# Nanobody mutations against a DUF86 domain-containing protein

Target, a DUF86 domain-containing protein from Bacillaceae: MKGITEKQRIFLTQYAGLLQEIDDAAQYAGECYIQGDEDIADRLLASVSTGLIPYNPENMTLTSIFIEDKEAMDQLQHHYSAVLTATQLTEEFTSTKEKMQFLHETFIPALHQWHLTVQKYNPNGGNQYAPH

Starting nanobody, numbered sequentially like the target: QVQLQESGGGLVQAGGSLRLSCAASGNERSLRLMGWYRQAPGKEREFVAAILRAGITFYADSVKGRFTISRDNAKNTVYLQMNSLKPEDTAVYYCASLLSGYWGQGTQVTVSS

Here is the predicted structure of the unmutated complex.
Amino acid sequence: MKGITEKQRIFLTQYAGLLQEIDDAAQYAGECYIQGDEDIADRLLASVSTGLIPYNPENMTLTSIFIEDKEAMDQLQHHYSAVLTATQLTEEFTSTKEKMQFLHETFIPALHQWHLTVQKYNPNGGNQYAPH
Amino acid sequence: QVQLQESGGGLVQAGGSLRLSCAASGNERSLRLMGWYRQAPGKEREFVAAILRAGITFYADSVKGRFTISRDNAKNTVYLQMNSLKPEDTAVYYCASLLSGYWGQGTQVTVSS
Repeated sequence: MKGITEKQRIFLTQYAGLLQEIDDAAQYAGECYIQGDEDIADRLLASVSTGLIPYNPENMTLTSIFIEDKEAMDQLQHHYSAVLTATQLTEEFTSTKEKMQFLHETFIPALHQWHLTVQKYNPNGGNQYAPH
Repeated sequence: QVQLQESGGGLVQAGGSLRLSCAASGNERSLRLMGWYRQAPGKEREFVAAILRAGITFYADSVKGRFTISRDNAKNTVYLQMNSLKPEDTAVYYCASLLSGYWGQGTQVTVSS
């Protein structure tokens, strides 16, 4: 198995941390919808999704790590598609029910799957090789 | 266990500024999403601003452009810079760990005309 560079490993460690924060924020947005705090939830999802835009399938660091892993690139694409939808959440969906359905059935599952793949490449932030 | 201690409140004239601080301790997850709420007498708690450890912020419309939330992750401290204060900003301001549901005891901000 080919290893990743030290710069790539540092990036993956920081990126996995960001993905965990986004996951926590998405879960909290779901709680906000349940409690009737739709304005807070909408603002939170829009803000975290905007922060994820640079981490797209054309990102040079992500492609340098994942380009030869077809399954990983497909997961990134699926995750990024959900990110783009979330930046337009209030334009895409008219009801709280639709927003919660998107959040729990699309956004969070795509994020979880991508986050697991990112962690597999650098699970302990150490000298592990990326899986193929 | 989350512990939150607000400071920096006080009395200020309309148009003035204050900076609130929140010293926080707790596990890493509980400190990821921090924010400020406020409650005026006889009113329900109102969201003011929040910030992720990564620096992503969001604000209530009523304070956007006037208030700035920030944090120092090395000190586990969250700040709220309040500019162009109005009498309607008068409230007890609470630091909150949004993921854990804990609030501090609050700090009074009073804006006189």

All structures and binding effects described here are computed, and none has been measured.

Variant 1. Leu52→Arg changes a CDR2 residue that lightly touches the target's Glu21, Ile22, Ala25 and Val48. The mutation is expected to hurt badly. The model finds no reliable pose, perhaps because a long, charged side chain fits poorly against this mostly nonpolar helical patch.

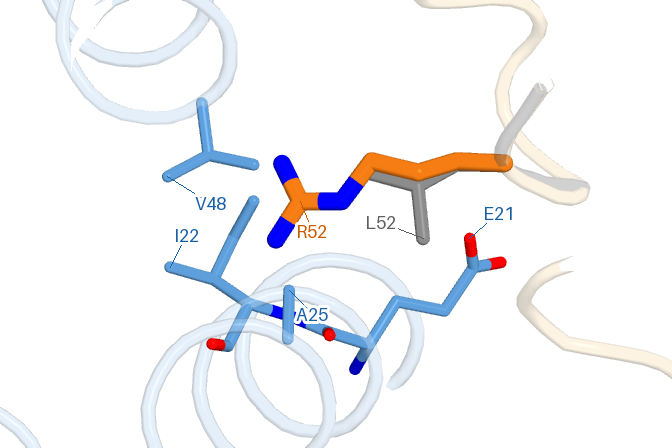
Leu52→Arg laid onto the parent's pose, with the old side chain gray, the new one orange, and target Glu21, Ile22, Ala25 and Val48 blue. Each close-up shows one of several predicted models, with close polar atoms joined by dashes; a bond that most other predictions lack is treated as absent in the text.

Variant 2. Leu52→Asp puts a short acid at the same lightly contacting position. It ranks far lower than the parent sequence, again without a dependable pose. A carboxylate would probably lose water here and be repelled by the target's Glu21.

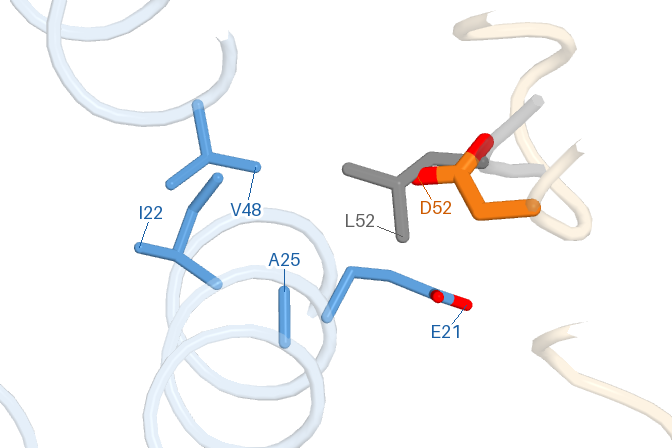
Leu52→Asp with target Glu21, Ile22, Ala25 and Val48.

Variant 3. Met34→Leu, Arg53→Ser and Tyr59→Gln come together. In CDR1, Met34 has no stable target contact; in CDR2, Arg53 and Tyr59 make backbone hydrogen bonds to the target's Glu21 and Arg43, respectively. The set is predicted to be helpful and becomes the parent sequence. Leu34 stays off the interface, Ser53 only grazes Glu21, and Gln59 keeps the bond to Arg43. In the framework, Tyr37 loses its hydrogen bond to target Tyr28, and Lys64 no longer sits near Arg43. Relief of that charge repulsion may contribute, but no single mutation can be credited.

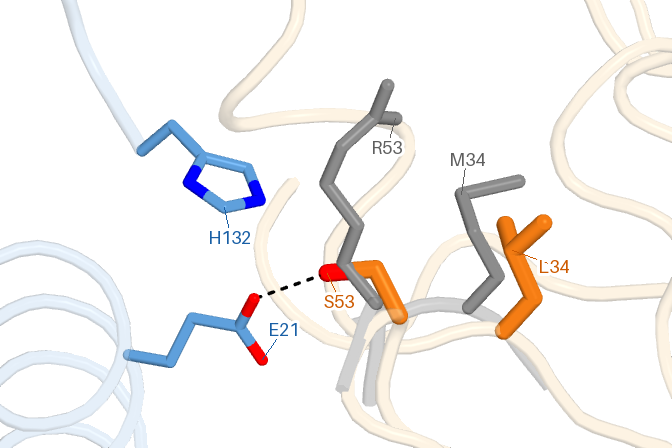
Arg53→Ser and Met34→Leu with target Glu21 and His132.

Variant 4. Arg32→Lys alters a CDR1 residue that lies against the target's Glu21 and Asp24 and forms a salt bridge with the latter. By the model, this variant is much less likely to bind. No trustworthy pose emerges although the charge is preserved, suggesting that side-chain shape and hydrogen-bond geometry count for more here than charge alone.

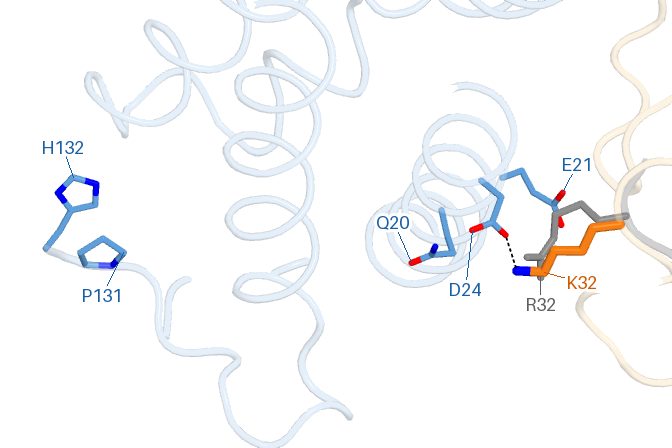
Arg32→Lys with target Gln20, Glu21, Asp24, Pro131 and His132.

Variant 5. Leu52→Val shortens the side chain that now brushes the target's Glu21 and Val48. The result is far inferior by the score. Val52 retains only the faint touch on Glu21. Being nonpolar is apparently insufficient, and leucine's reach may be needed to fill the space or support CDR2.

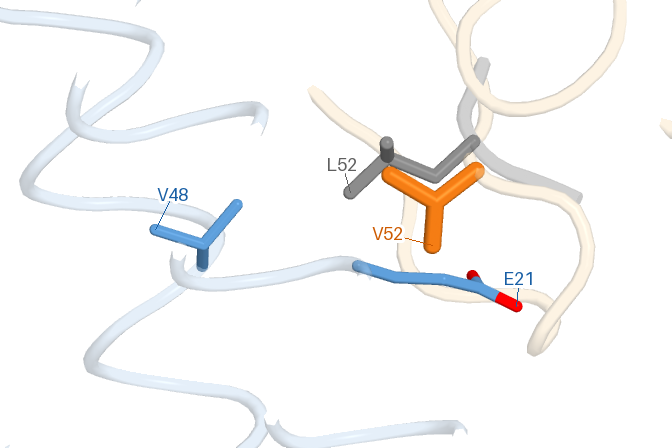
Leu52→Val with target Glu21 and Val48.

Variant 6. Ser53→Leu enlarges a residue in marginal contact with the target's Glu21. This is expected to hurt. Leu53 makes a backbone hydrogen bond to Glu21, so the contacts do not explain the decline, though a greasy side chain may be unwelcome beside the acid.

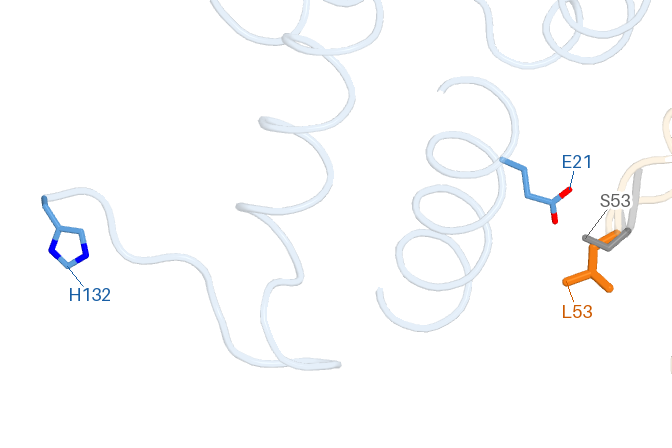
Ser53→Leu with target Glu21 and His132.

Variant 7. Leu98→Phe changes a CDR3 residue resting against the target's Tyr28. The mutation is predicted to be harmless but brings no gain, and it is not kept. Phe98 rests on the same ring, which seems to accept either hydrophobic partner.

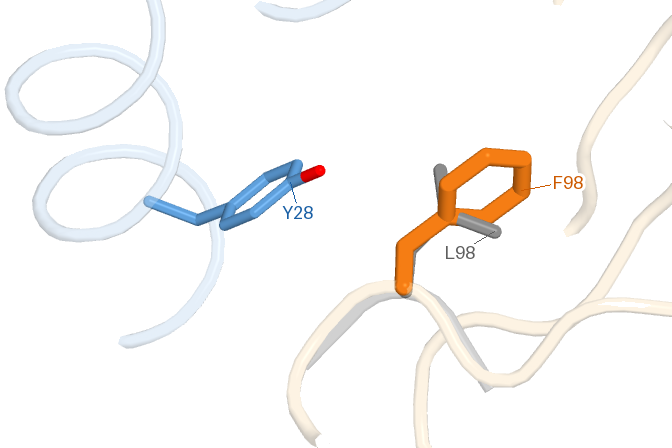
Leu98→Phe with target Tyr28.

Variant 8. Ser53→Pro replaces the serine that skims the target's Glu21. The variant ranks lower. Pro53 presses against Glu21, while the binder's Arg32 loses its packing there. Proline constrains the loop and cannot donate a hydrogen bond to the carboxylate, either of which could account for the loss.

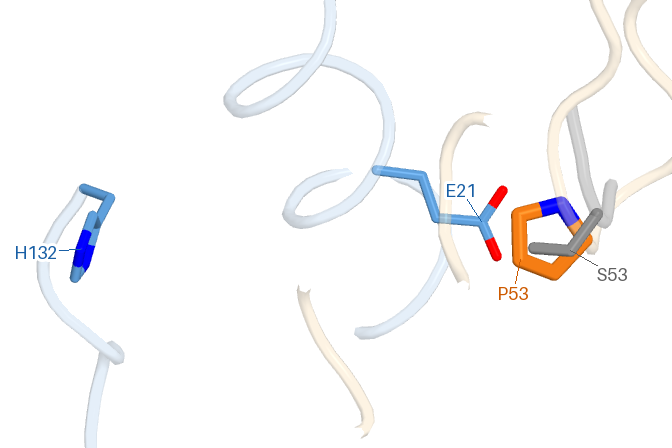
Ser53→Pro with target Glu21 and His132.

Variant 9. Thr57→Ala trims a CDR2 residue whose backbone hydrogen-bonds to the target's Ser47. It is superior by the score and joins the parent sequence. Ala57 loses that bond and only just reaches Ser47, so the contacts offer no explanation for the gain.

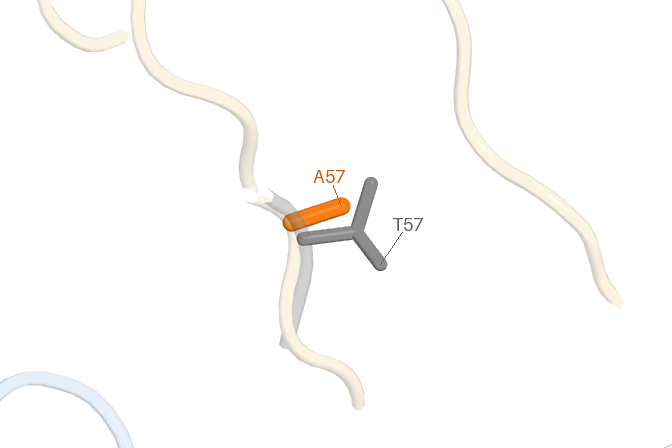
Thr57→Ala, with no target residue close enough to be drawn.

Variant 10. Arg32→Lys, Ala54→Leu and Leu99→Pro span all three CDRs. Arg32 contacts the target's Glu21 and salt-bridges Asp24, Ala54 makes a backbone hydrogen bond to Glu21, and Leu99 leans on Tyr28. The combination is predicted to be very harmful. Lys32 pairs with both acids, Leu54 trades the hydrogen bond for packing on Leu18 and Glu21, and Pro99 meets Tyr28 and Glu31. Meanwhile, the binder's Ser53 loses a backbone bond to Glu21 and Leu98 comes off Tyr28. These losses may outweigh the new contacts, although Arg32→Lys was already very damaging alone.

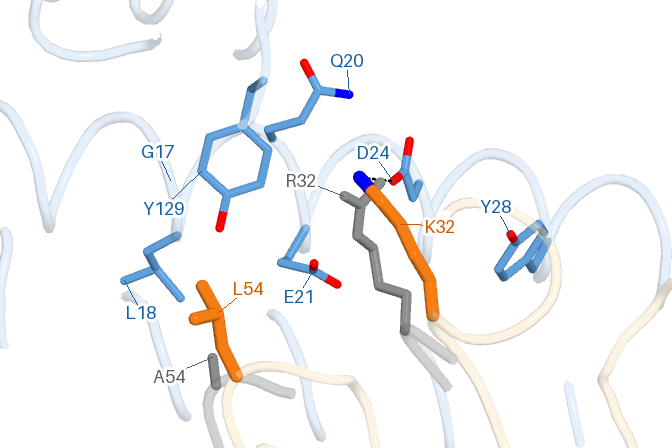
Arg32→Lys and Ala54→Leu with target Gly17, Leu18, Gln20, Glu21, Asp24, Tyr28 and Tyr129.

Variant 11. Gln59→Glu adds a negative charge to the residue whose backbone hydrogen-bonds to the target's Arg43. The model rates it less likely to bind. Glu59 keeps that bond but gains no salt bridge, and the unchanged contact leaves the drop unexplained.

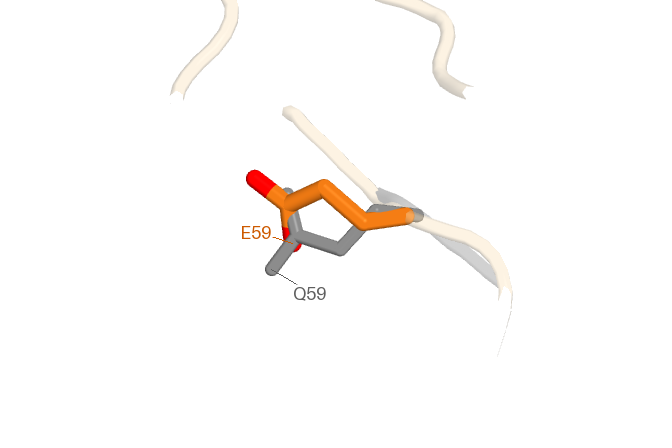
Gln59→Glu, with no target residue near enough to be drawn.

Variant 12. Arg32→Ser removes the long side chain that contacts the target's Glu21 and Asp24 and salt-bridges the latter. The mutation is expected to help and is carried forward. Ser32 sits against Glu21 and hydrogen-bonds to it. Nearby, the binder's Leu33 gains packing on target Leu44, Leu52 settles onto Glu21, and Ser53 adds a hydrogen bond to Glu21. The smaller residue plausibly lets CDR1 and CDR2 seat more closely, outweighing the lost salt bridge.

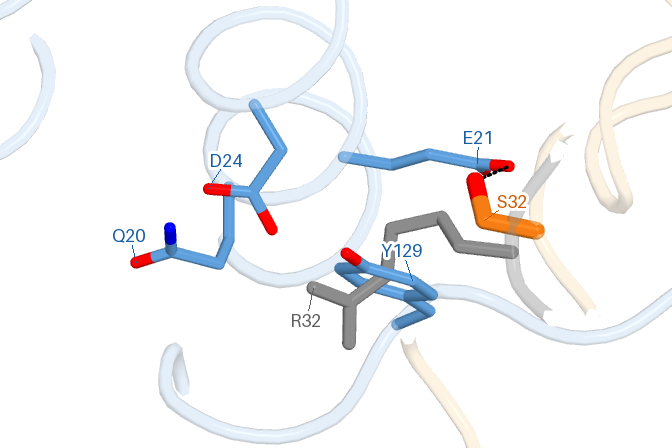
Arg32→Ser with target Gln20, Glu21, Asp24 and Tyr129.

Variant 13. Ser53→Arg restores the starting residue where serine now bonds to the target's Glu21 through both backbone and side chain. It ranks about level with the parent sequence, which is retained. Arg53 keeps only the backbone bond, and the binder's Leu98 loses a backbone hydrogen bond to target Tyr28. Arginine's charge near the acid may compensate, though no salt bridge appears.

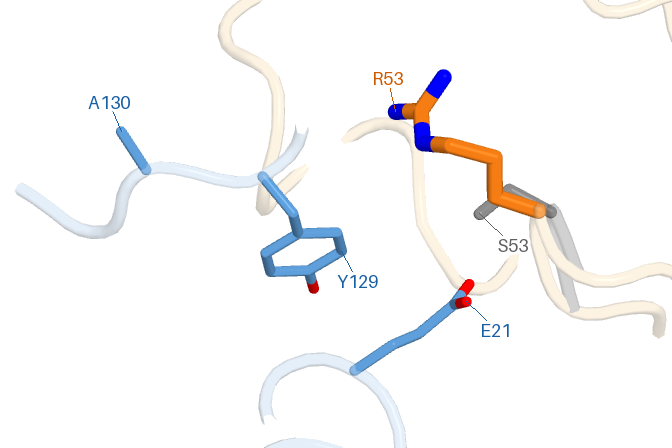
Ser53→Arg with target Glu21, Tyr129 and Ala130.

Variant 14. Leu33→Phe, Leu52→Gly and Ala57→Thr are combined. Leu33 in CDR1 lies against the target's Tyr28 and Leu44, Leu52 against Glu21, and Ala57 grazes Ser47. Together they are expected to hurt severely, and the model cannot place the binder with confidence. Losing Leu52 is a likely contributor given the earlier substitutions there, but crowding by Phe33 and the return of Thr57 may also matter.

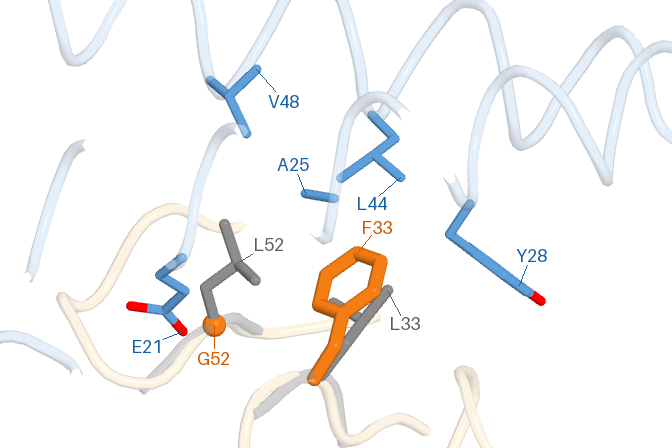
Leu33→Phe and Leu52→Gly laid onto the parent's pose, with target Glu21, Ala25, Tyr28, Leu44 and Val48.

Variant 15. Glu28→Pro, Ser32→Arg and Ser53→Arg change a CDR1 residue touching the target's loop residue Tyr129 and the two serines bonded to its Glu21. This variant ranks far lower. Pro28 has no lasting contact, Arg32 packs against Glu21, and Arg53 keeps just the backbone bond. The binder's Arg29 and Arg32 both salt-bridge Asp24, but Leu52 comes off Glu21 and Leu98 loses its backbone bond to target Tyr28. The salt bridges seem a poor exchange for the closer fit, though the mutations' shares cannot be separated.

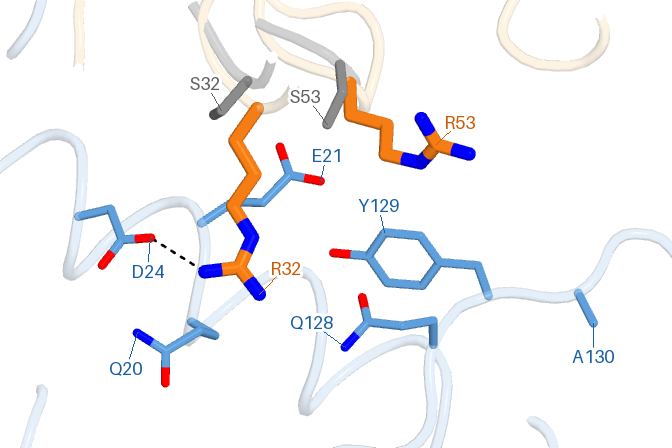
Ser32→Arg and Ser53→Arg with target Gln20, Glu21, Asp24, Gln128, Tyr129 and Ala130.

Variant 16. Phe58→Pro removes a CDR2 ring that covers the target's Arg43, Leu44 and Ser47. The change is predicted to be strongly harmful. Pro58 touches the same residues, and the binder's Asp61 gains packing on Arg43, but Leu33 and Leu98 lose their packing and backbone bond, respectively, to target Tyr28. Proline may distort the backbone and shift the binder away from that ring.

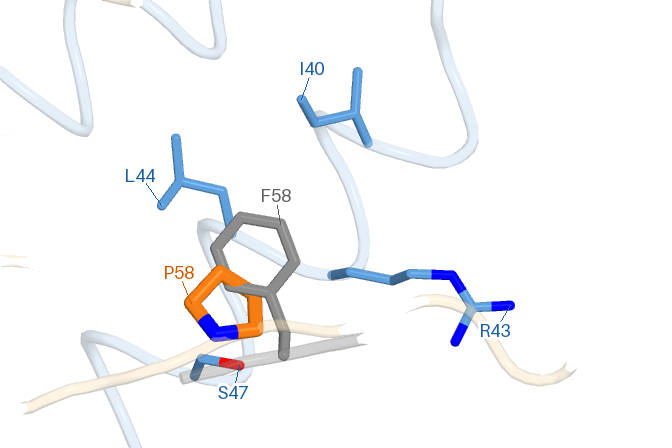
Phe58→Pro with target Ile40, Arg43, Leu44 and Ser47.

Variant 17. Leu52→Glu places an acid where leucine rests on the target's Glu21. By the score it is greatly inferior, and no credible pose results. Charge repulsion and the loss of leucine's nonpolar shape are both plausible causes.

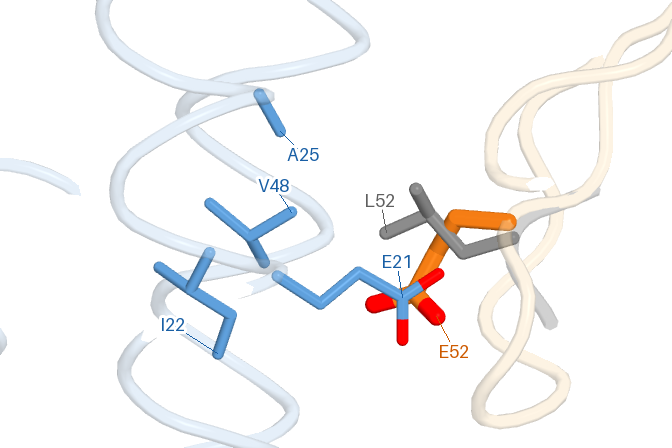
Leu52→Glu laid onto the parent's pose, with target Glu21, Ile22, Ala25 and Val48.

The best design is variant 12, which carries Arg32→Ser, Met34→Leu, Arg53→Ser, Thr57→Ala and Tyr59→Gln. It ranks far higher than the start, and its interface is predicted with confidence.

Final sequence: QVQLQESGGGLVQAGGSLRLSCAASGNERSLSLLGWYRQAPGKEREFVAAILSAGIAFQADSVKGRFTISRDNAKNTVYLQMNSLKPEDTAVYYCASLLSGYWGQGTQVTVSS

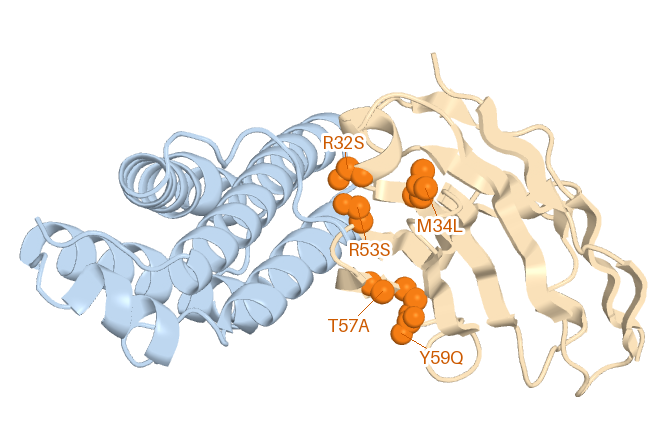
The final complex, with the target pale blue, the binder pale orange, and side chains that differ from the start as orange spheres.

The predictions favor a binder that surrounds the target's Glu21 with hydrogen bonds and covers the nearby helical surface with hydrophobic side chains. Binder Ser32 and Ser53 supply side-chain bonds to Glu21, and positions 53 and 54 supply backbone bonds; arginine is also tolerated at 53. Binder position 52 needs leucine, as every replacement tried there ranks far lower.

Target Tyr28 is covered by the binder's Leu33, Leu98 and Leu99, with phenylalanine acceptable at 98. Binder Tyr37 and Phe47 meet target Ile40, Ile56 meets Ser47 and Val48, and Phe58 spans Arg43, Leu44 and Ser47. Target Arg43 also takes a backbone bond from Gln59 and a salt bridge from Asp61. Several of these binder positions were never varied, so their role rests on modelled contacts alone.

In the binder, the predictions favor alanine over threonine at 57 and argue against lysine at 32, leucine or proline at 53, proline at 58 and glutamate at 59. They also favor a close, uncharged fit at position 32 over a salt bridge to the target's Asp24.